The starting design is a 63-residue minibinder that lays two helices against its target, a bacterial four helix bundle protein.

Target sequence: MTIKSYKDLVVWQKGMDLVEMVYQVTKSFPKEELYGLTNQIRRAVVSIPSNIAEGHARHSTAEYRNFLSIARGSLAEVETQLLIAERLKYIEQQQLTEILSVQTEVNKMVNALINKLAPTPPYLSVPRP

Starting design: MKLTNEQALELLGELVLDYVRRMRARPQAEAEGAGLTPEDIKRIDDAIFADFDRKAEAVLAAQ

Predicted structure:
């Protein structure tokens, strides 16, 4: 296959892995969470590969970086929601560790891309959490 | 019909891309000028996600 697309990006592939992992663990969440935490975390995790794909399809690096910033926000939301789920005993610590390992890997890749795409003068560019 | 893990991930990826297209095609800030309230926009967004969520559940259940 010689066609290059966002599907060939490791960051997108890992983002899709994260979606699957979240869907698998949220199957066992209490039904009371269906329109609460389950819905919220599923929306957040889907946003990650969605914004990576959308940014990659854009014509300008400024647009690409903006979509990656949105994905980064969603990565933080997923992390927080997974920590909440573990505190509520919806998932076990082993499950949390496994999913957060992938989330951290994707977060590192997204941050690296954002930094490479930044047009800001170096003395003002300070990575934000 | 039973799906392999690879088939399920491929279909899930296609569902994510379809979701992206539908979210891009829906009314935006300009729709507020056309009489859509923030609640109307939220209802449209919720419907698009609910359709995606239902299909994603079906794909993963078929594994």
């Amino acid at each position: 296959m010689t066609i290059k697309s966002y599907k060939d990006l490791v960051v997108w592939q890992k983002g899709m892995d994260l979606v699957e992992m979240v869907y698998q663990v949220t199957k066992s969440f209490p039904k009371e969470e269906l329109y609460g935490l389950t819905n919220q975390i599923r929306r957040a995790v889907v946003s990650i590969p969605s914004n990576i794909a959308e940014g990659h399809a854009r014509h300008s690096t400024a647009e690409y970086r903006n979509f990656l910033s949105i994905a980064r926000g969603s990565l933080a939301e997923v992390e927080t929601q997974l920590l909440i789920a573990e505190r509520l005993k919806y998932i076990e610590q082993q499950q949390l560790t496994e999913i957060l390992s992938v989330q951290t890997e994707v977060n590192k890749m997204v941050n690296a891309l954002i930094n490479k795409l930044a047009p800001t003068p170096p003395y003002l560019s300070v990575p934000r959490p | 019909m039973k799906l392999t893990n690879e088939q399920a991930l491929e279909l899930l990826g296609e569902l994510v891309l379809d979701y992206v297209r539908r979210m891009r095609a829906r009314p935006q800030a300009e729709a507020e000028g056309a009489g859509l309230t923030p609640e109307d926009i939220k209802r449209i967004d919720d419907a698009i996600f609910a359709d995606f969520d239902r299909k994603a559940e079906a794909v993963l259940a078929a594994q």

The binder's first helix runs along the target's Tyr6, Met16, Glu20, Val46, Ser50 and Glu54, while the second covers the target's Tyr23, Arg42, Arg43 and Val46. Every structure here is predicted, and every outcome rests on an interface score computed from it rather than on a measurement. Each variant is compared with the reference, the best design up to that point.

## Positions 16 and 53

What does V16T+D53E do? It is inferior to the starting design by the score, and its placement on the target is uncertain. In the reference, first-helix Val16 touches the target's Met16, while second-helix Asp53 hydrogen-bonds to the target's Tyr23 and forms a salt bridge with Arg42. Either threonine's polarity or glutamate's extra length could disturb that fit.

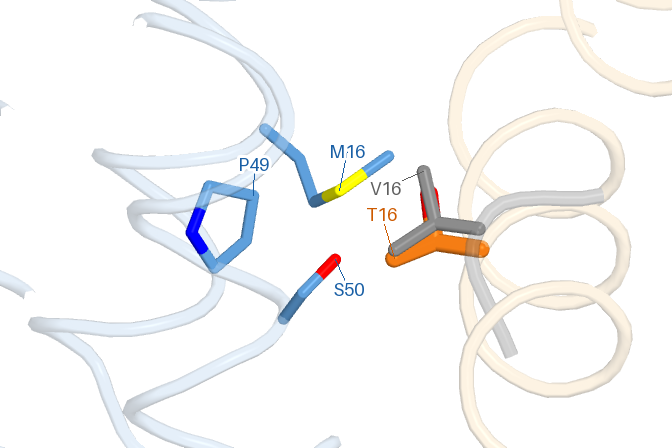
V16T near the target's Met16, Pro49 and Ser50, with the old side chain gray, the new one orange and target residues blue. Here and below, any dashes link polar atoms that lie close in one sampled model; only those that persist from model to model count as bonds in the text.

## Positions 49 and 61

How does F49A+A61E fare? The score rates it inferior, and no reliable arrangement emerges. On the second helix, Phe49 lies against the target's Arg42, Arg43 and Val46, whereas Ala61 only grazes the target's Lys27. Losing the ring is the likelier cause, though the substitutions are not separated.

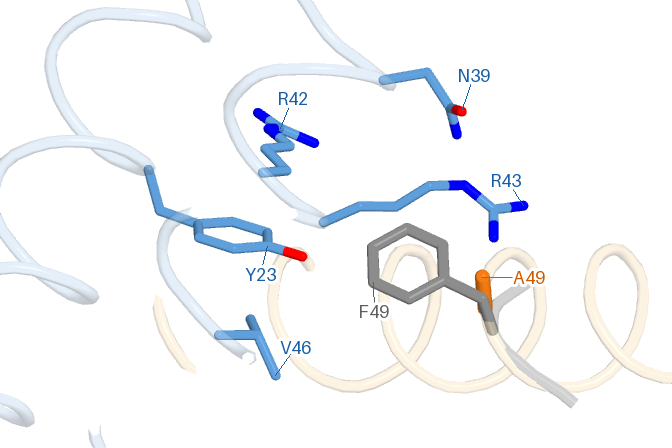
F49A, laid onto the earlier pose, near the target's Arg42, Arg43 and Val46.

## Position 53

What happens with D53F? It is inferior by the score, with no dependable placement. Phenylalanine can neither hydrogen-bond to the target's Tyr23 nor pair with Arg42, which probably explains the result.

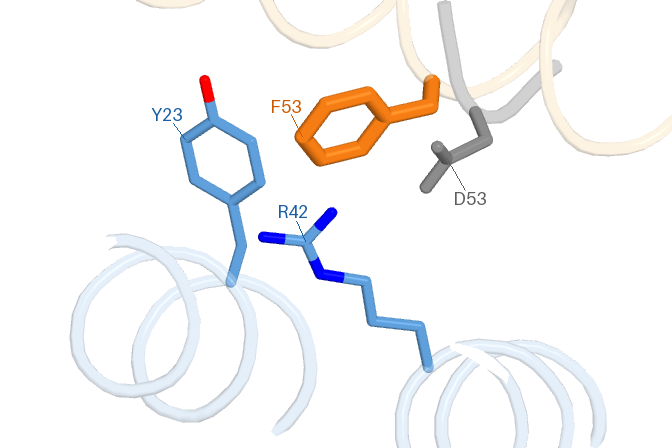
D53F beside the target's Tyr23 and Arg42.

## Positions 27 and 31

What comes of P27R+A31R? Far superior by the score, it becomes the reference. Neither first-helix position held a lasting target contact before. Arg27 now forms a salt bridge with the target's Glu54, Arg31 stays unengaged, and the binder's Gln63 loses a hydrogen bond to the target's Gln24. The new charge pair may help, as may removing a proline from a helix, but neither substitution is tested alone.

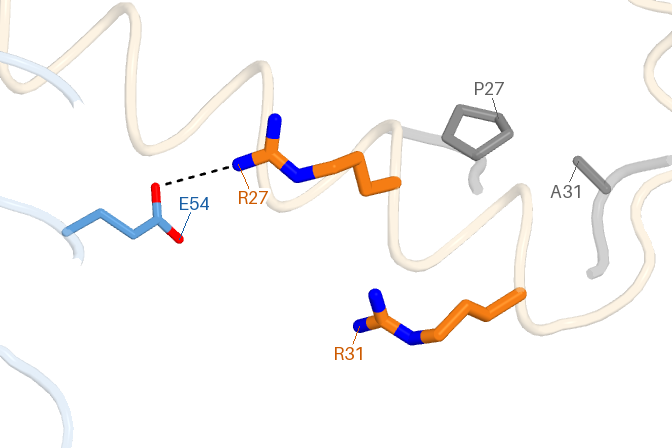
P27R+A31R and the target's Glu54, with the old binder laid onto the new pose.

## Positions 12 and 17

How does L12V+L17I compare? By the score it is far inferior, and its position is unresolved. These first-helix leucines rest against the target's Met16 and Tyr6, respectively. Both replacements branch close to the backbone, which may suit the helix and these contacts less well.

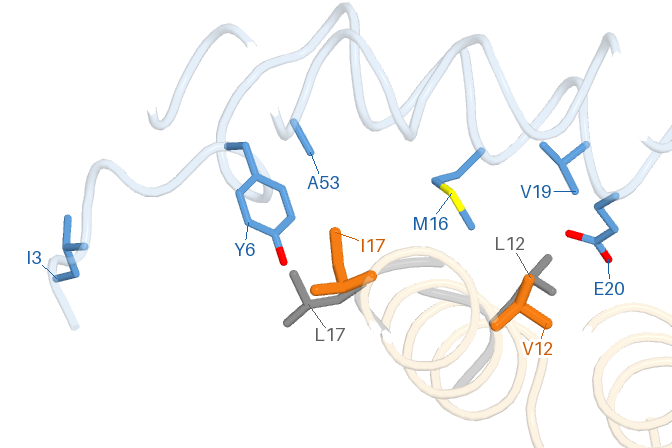
L12V+L17I near the target's Tyr6, Met16, Val19 and Glu20.

## Positions 12 and 49

And L12F+F49Q? This variant is far inferior by the score and cannot be placed with confidence. A bulky ring replaces the leucine at the target's Met16, while a polar amide replaces the ring over the target's Arg42, Arg43 and Val46. Either could spoil the nonpolar fit.

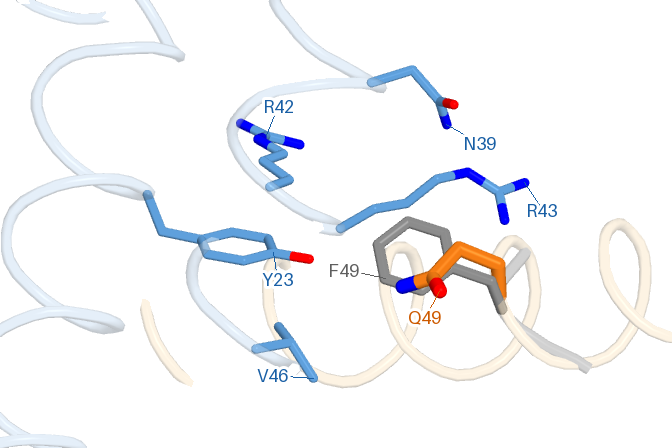
F49Q, laid onto the earlier pose, near the target's Arg42, Arg43 and Val46.

## Positions 27 and 52

Where does R27N+F52W land? It proves far inferior by the score, without a trustworthy model of the complex. Asparagine cannot keep Arg27's salt bridge to the target's Glu54, and tryptophan may be too large where second-helix Phe52 meets the target's Val46.

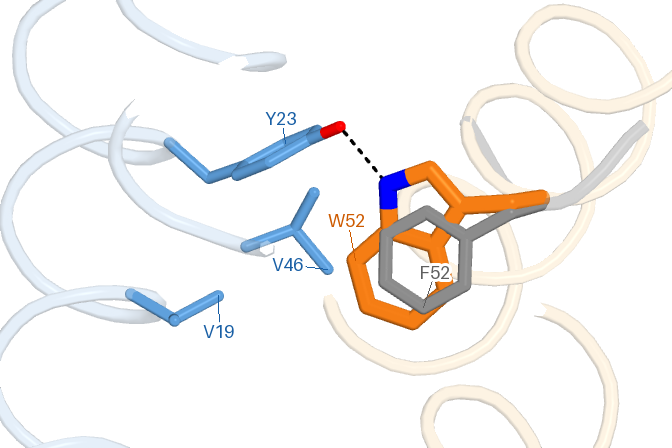
F52W near the target's Val19, Tyr23 and Val46.

## Position 17

What is the effect of L17D? The variant is inferior by the score. Leucine's nonpolar contact with the target's Tyr6 gives way to a hydrogen bond, which apparently does not repay the lost packing or the cost of bringing a charge into the interface.

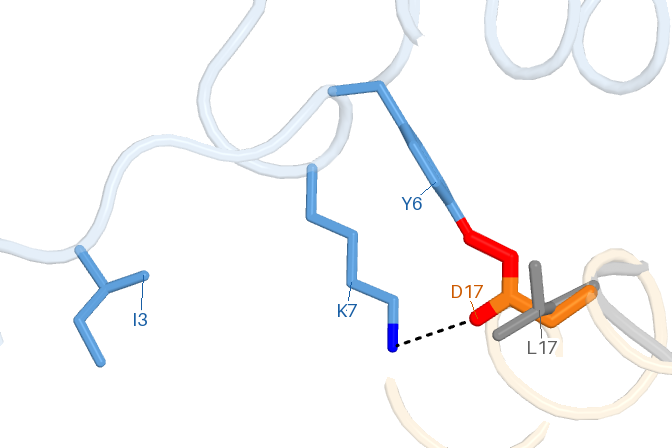
L17D near the target's Ile3, Tyr6 and Lys7.

## Positions 14 and 20

How does E14V+V20A perform? It is superior by the score, and both first-helix substitutions carry forward. Position 14 gives up its salt bridge with the target's Lys7, while Ala20 touches the target's Ser50 and Glu54 as valine did. The binder's Val16 gains contacts with the target's Val46 and Pro49, although Arg27 loses its bridge to the target's Glu54. The smaller alanine may let the helix settle closer, but its share is not isolated.

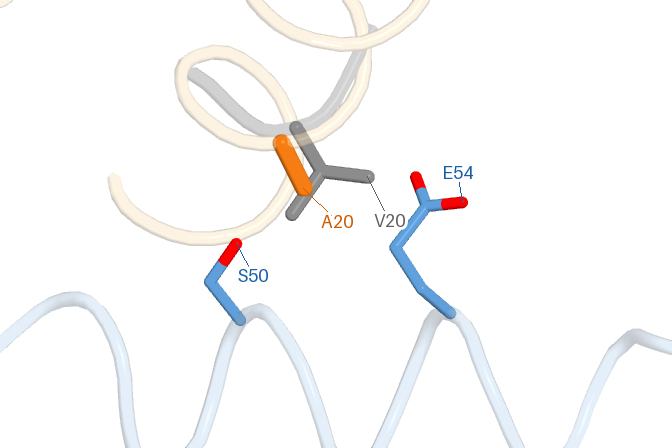
V20A beside the target's Ser50 and Glu54.

## Position 46

What about D46E? The score marks it as inferior. Second-helix Asp46 forms a salt bridge with the target's Arg43, which glutamate merely brushes. The charge is unchanged, so the extra methylene probably misplaces the carboxylate.

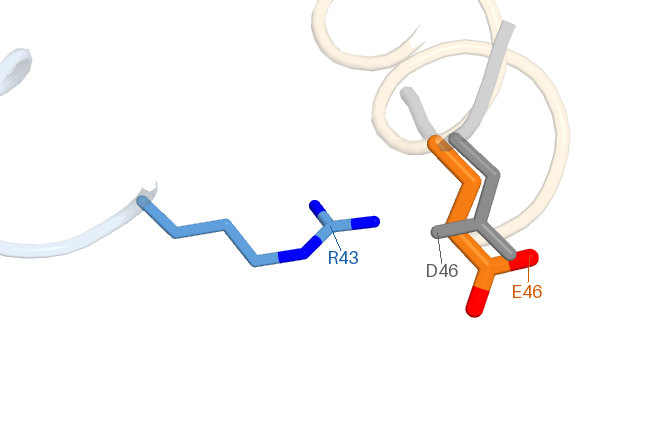
D46E beside the target's Arg43.

## Positions 19 and 45

What does Y19L+D45S bring? The result is inferior by the score. On the first helix, Leu19 touches the target's Val46 as tyrosine did; on the second, position 45 only skims the target's Arg43 with either residue. These contacts do not explain the decline.

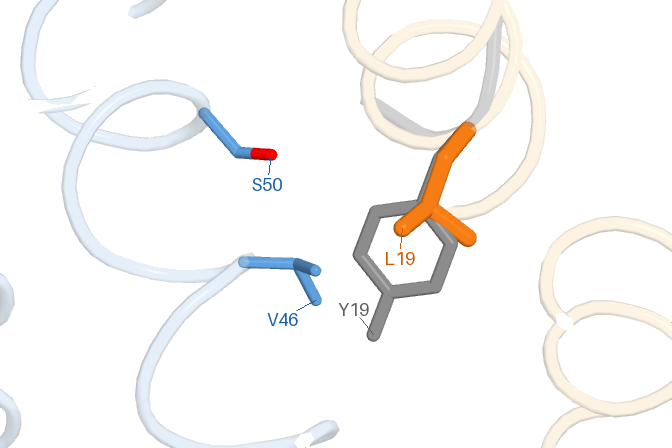
Y19L near the target's Val46 and Ser50.

## Positions 53 and 60

How does D53F+L60I turn out? It is far inferior by the score, and its docking is uncertain. D53F again removes the polar links to the target's Tyr23 and Arg42. L60I reshapes a second-helix side chain that lies against the target's Glu20 and Tyr23, and may add to the loss.

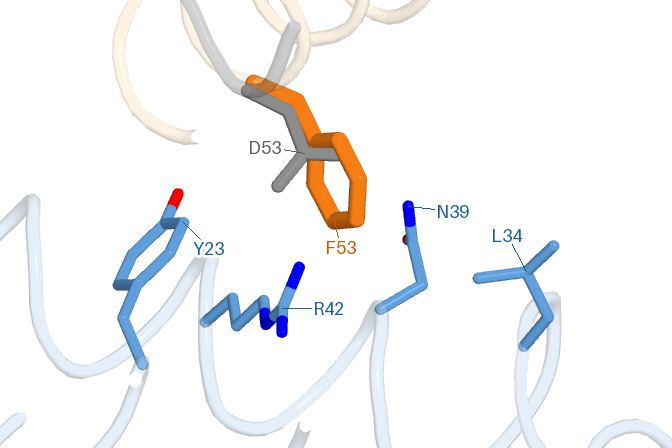
D53F near the target's Tyr23, Asn39 and Arg42.

## Position 23

What follows from M23K? Superior by the score, this variant takes over as the reference. Neither methionine nor lysine at this first-helix site keeps contact with the target, so the effect seems indirect. The binder's Leu17 now reaches the target's Trp12, and Arg27 regains its bridge to the target's Glu54, though close to the like-charged Arg58. The binder's Val16 loses touch with the target's Val46.

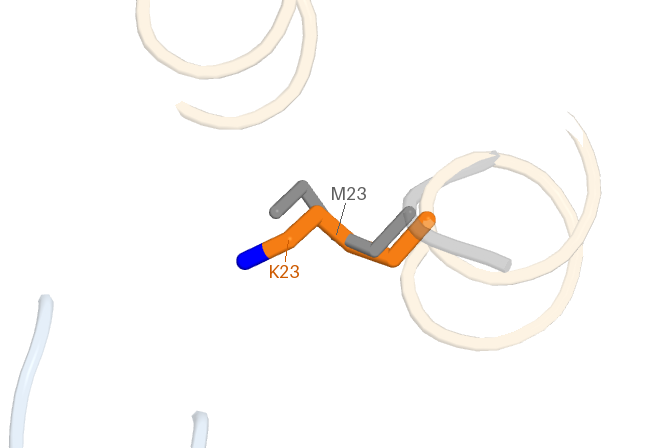
M23K, with no target residue close enough to be drawn.

## Positions 12 and 63

How does L12R+Q63E rank? It is far inferior by the score. Leu12 covers the target's Met16, Val19 and Glu20; arginine touches Trp12 and Met16 and forms salt bridges with Asp17 and Glu20. At the binder's tail, Glu63 loses glutamine's hydrogen bonds to the target's Glu20 and Gln24, possibly through repulsion from Glu20. The binder's Leu9, Leu17 and Glu57 also lose packing, and the new bridges apparently cannot compensate.

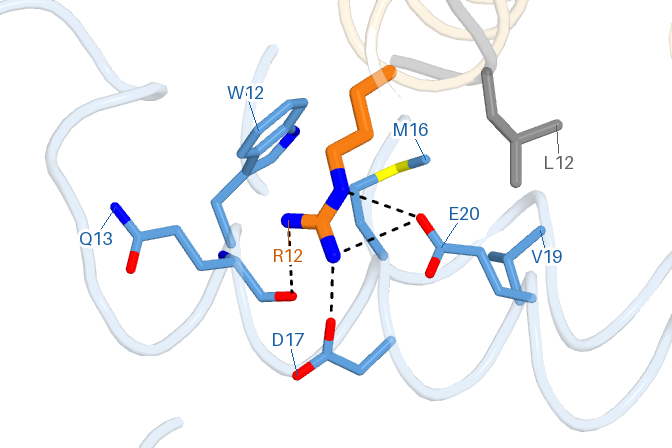
L12R near the target's Trp12, Met16, Asp17 and Glu20.

## Positions 20 and 57

What results from A20I+E57K? By the score, a far inferior design. Ile20 still touches the target's Ser50, but the binder's Val16 and Leu17 lose the target's Pro49 and Trp12, suggesting that the added bulk shifts the helix. Second-helix Lys57 stays against the target's Tyr23 but turns a salt bridge with Arg42 into a meeting of like charges. Both may contribute.

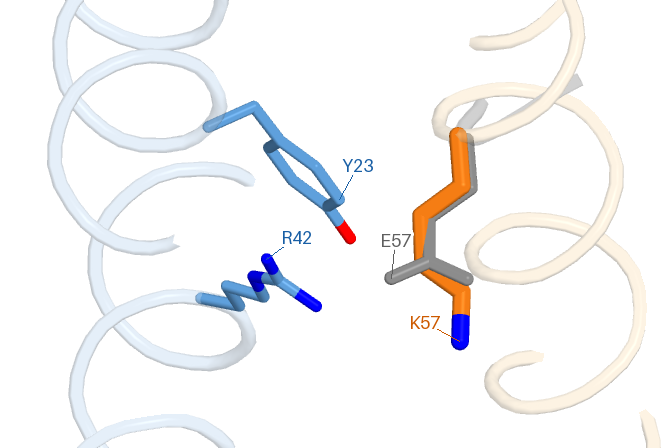
E57K beside the target's Tyr23 and Arg42.

## Positions 49 and 52

How does F49W+F52Y compare? The score finds it far inferior. Both rings keep their partners, and Trp49 adds a hydrogen bond to the target's Asn39. The binder's Val16 regains the target's Val46, but Tyr19 and Asp53 lose packing against the target's Ser50 and Tyr23, respectively. The larger rings may displace their neighbours.

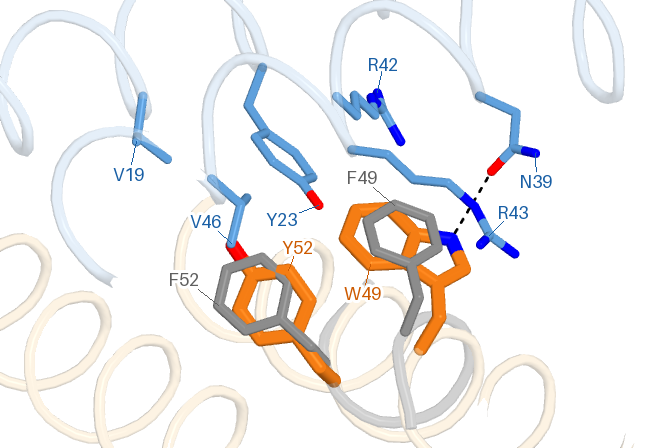
F49W+F52Y near the target's Tyr23, Asn39, Arg42, Arg43 and Val46.

## Positions 49 and 52 again

And F49Y+F52I? It comes out far inferior by the score. Tyr49 keeps the target's Arg42 and Arg43 but trades Val46 for Asn39, and Ile52 loses phenylalanine's hold on the target's Tyr23 and Val46. The binder's Leu12 and Leu17 shed contacts too, suggesting that these rings help seat both helices.

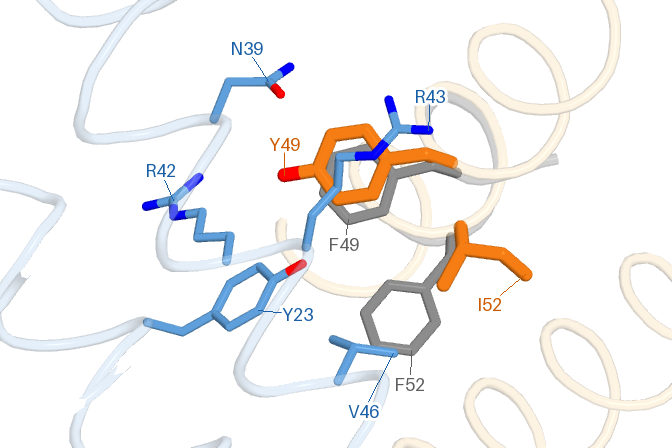
F49Y+F52I near the target's Tyr23, Asn39, Arg42, Arg43 and Val46.

## Positions 16 and 52

What does V16L+F52Y yield? This variant is far inferior by the score. Leu16 keeps the target's Pro49 and Ser50 but loses Met16, while Tyr52 keeps the target's Val46 but loses Tyr23. The binder's Leu12 comes away from the target's Met16, Val19 and Glu20, perhaps because the added bulk props the surfaces apart.

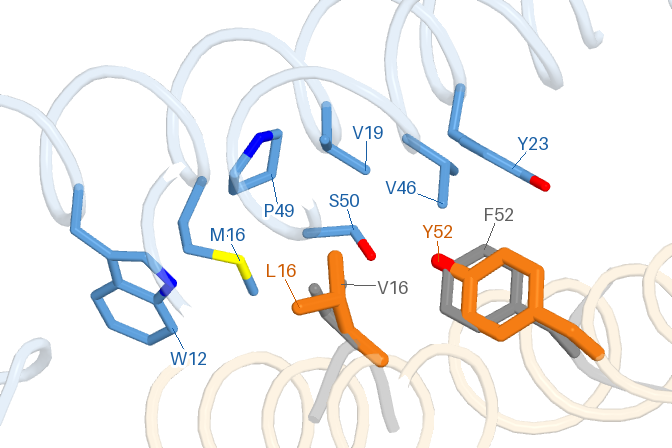
V16L+F52Y near the target's Met16, Tyr23, Val46, Pro49 and Ser50.

## The resulting design

The best design overall carries E14V+V20A+M23K+P27R+A31R. It is far superior to the start by the score, and its interface is predicted with confidence.

Final design: MKLTNEQALELLGVLVLDYARRKRARRQAEREGAGLTPEDIKRIDDAIFADFDRKAEAVLAAQ

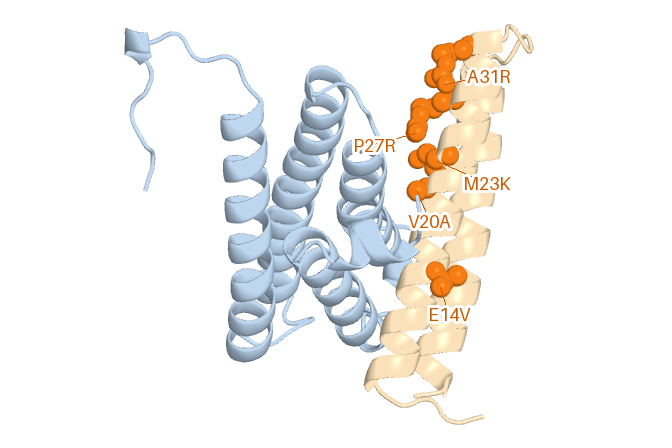
The final complex, with the target pale blue, the binder pale orange and side chains that differ from the start as orange spheres.

## What the target wants

The predictions favor a closely fitted nonpolar centre. On the binder's first helix, that means Leu9, Leu12 and Val16 around the target's Met16, Leu17 against Tyr6 and Trp12, Tyr19 over Val46, and a small residue such as Ala20 facing Ser50. On the second, they favor phenylalanines at 49 and 52 around the target's Val46, and Leu60 beside Tyr23. Most of these preferences are inferred from paired substitutions.

Around that centre, the predictions favor complementary charges: binder Asp53 and Glu57 at the target's Arg42, binder Asp46 at Arg43, and binder Arg24 and Arg27 at Glu54. The binder's neutral Gln63 hydrogen-bonds to the target's Glu20 and Gln24, and lysine is preferred to methionine at binder position 23, despite lying outside the interface.

The models argue against lengthening either aspartate, resizing the central side chains, facing the target's Arg42 with a positive charge, or trading nonpolar packing for an extra hydrogen bond or salt bridge.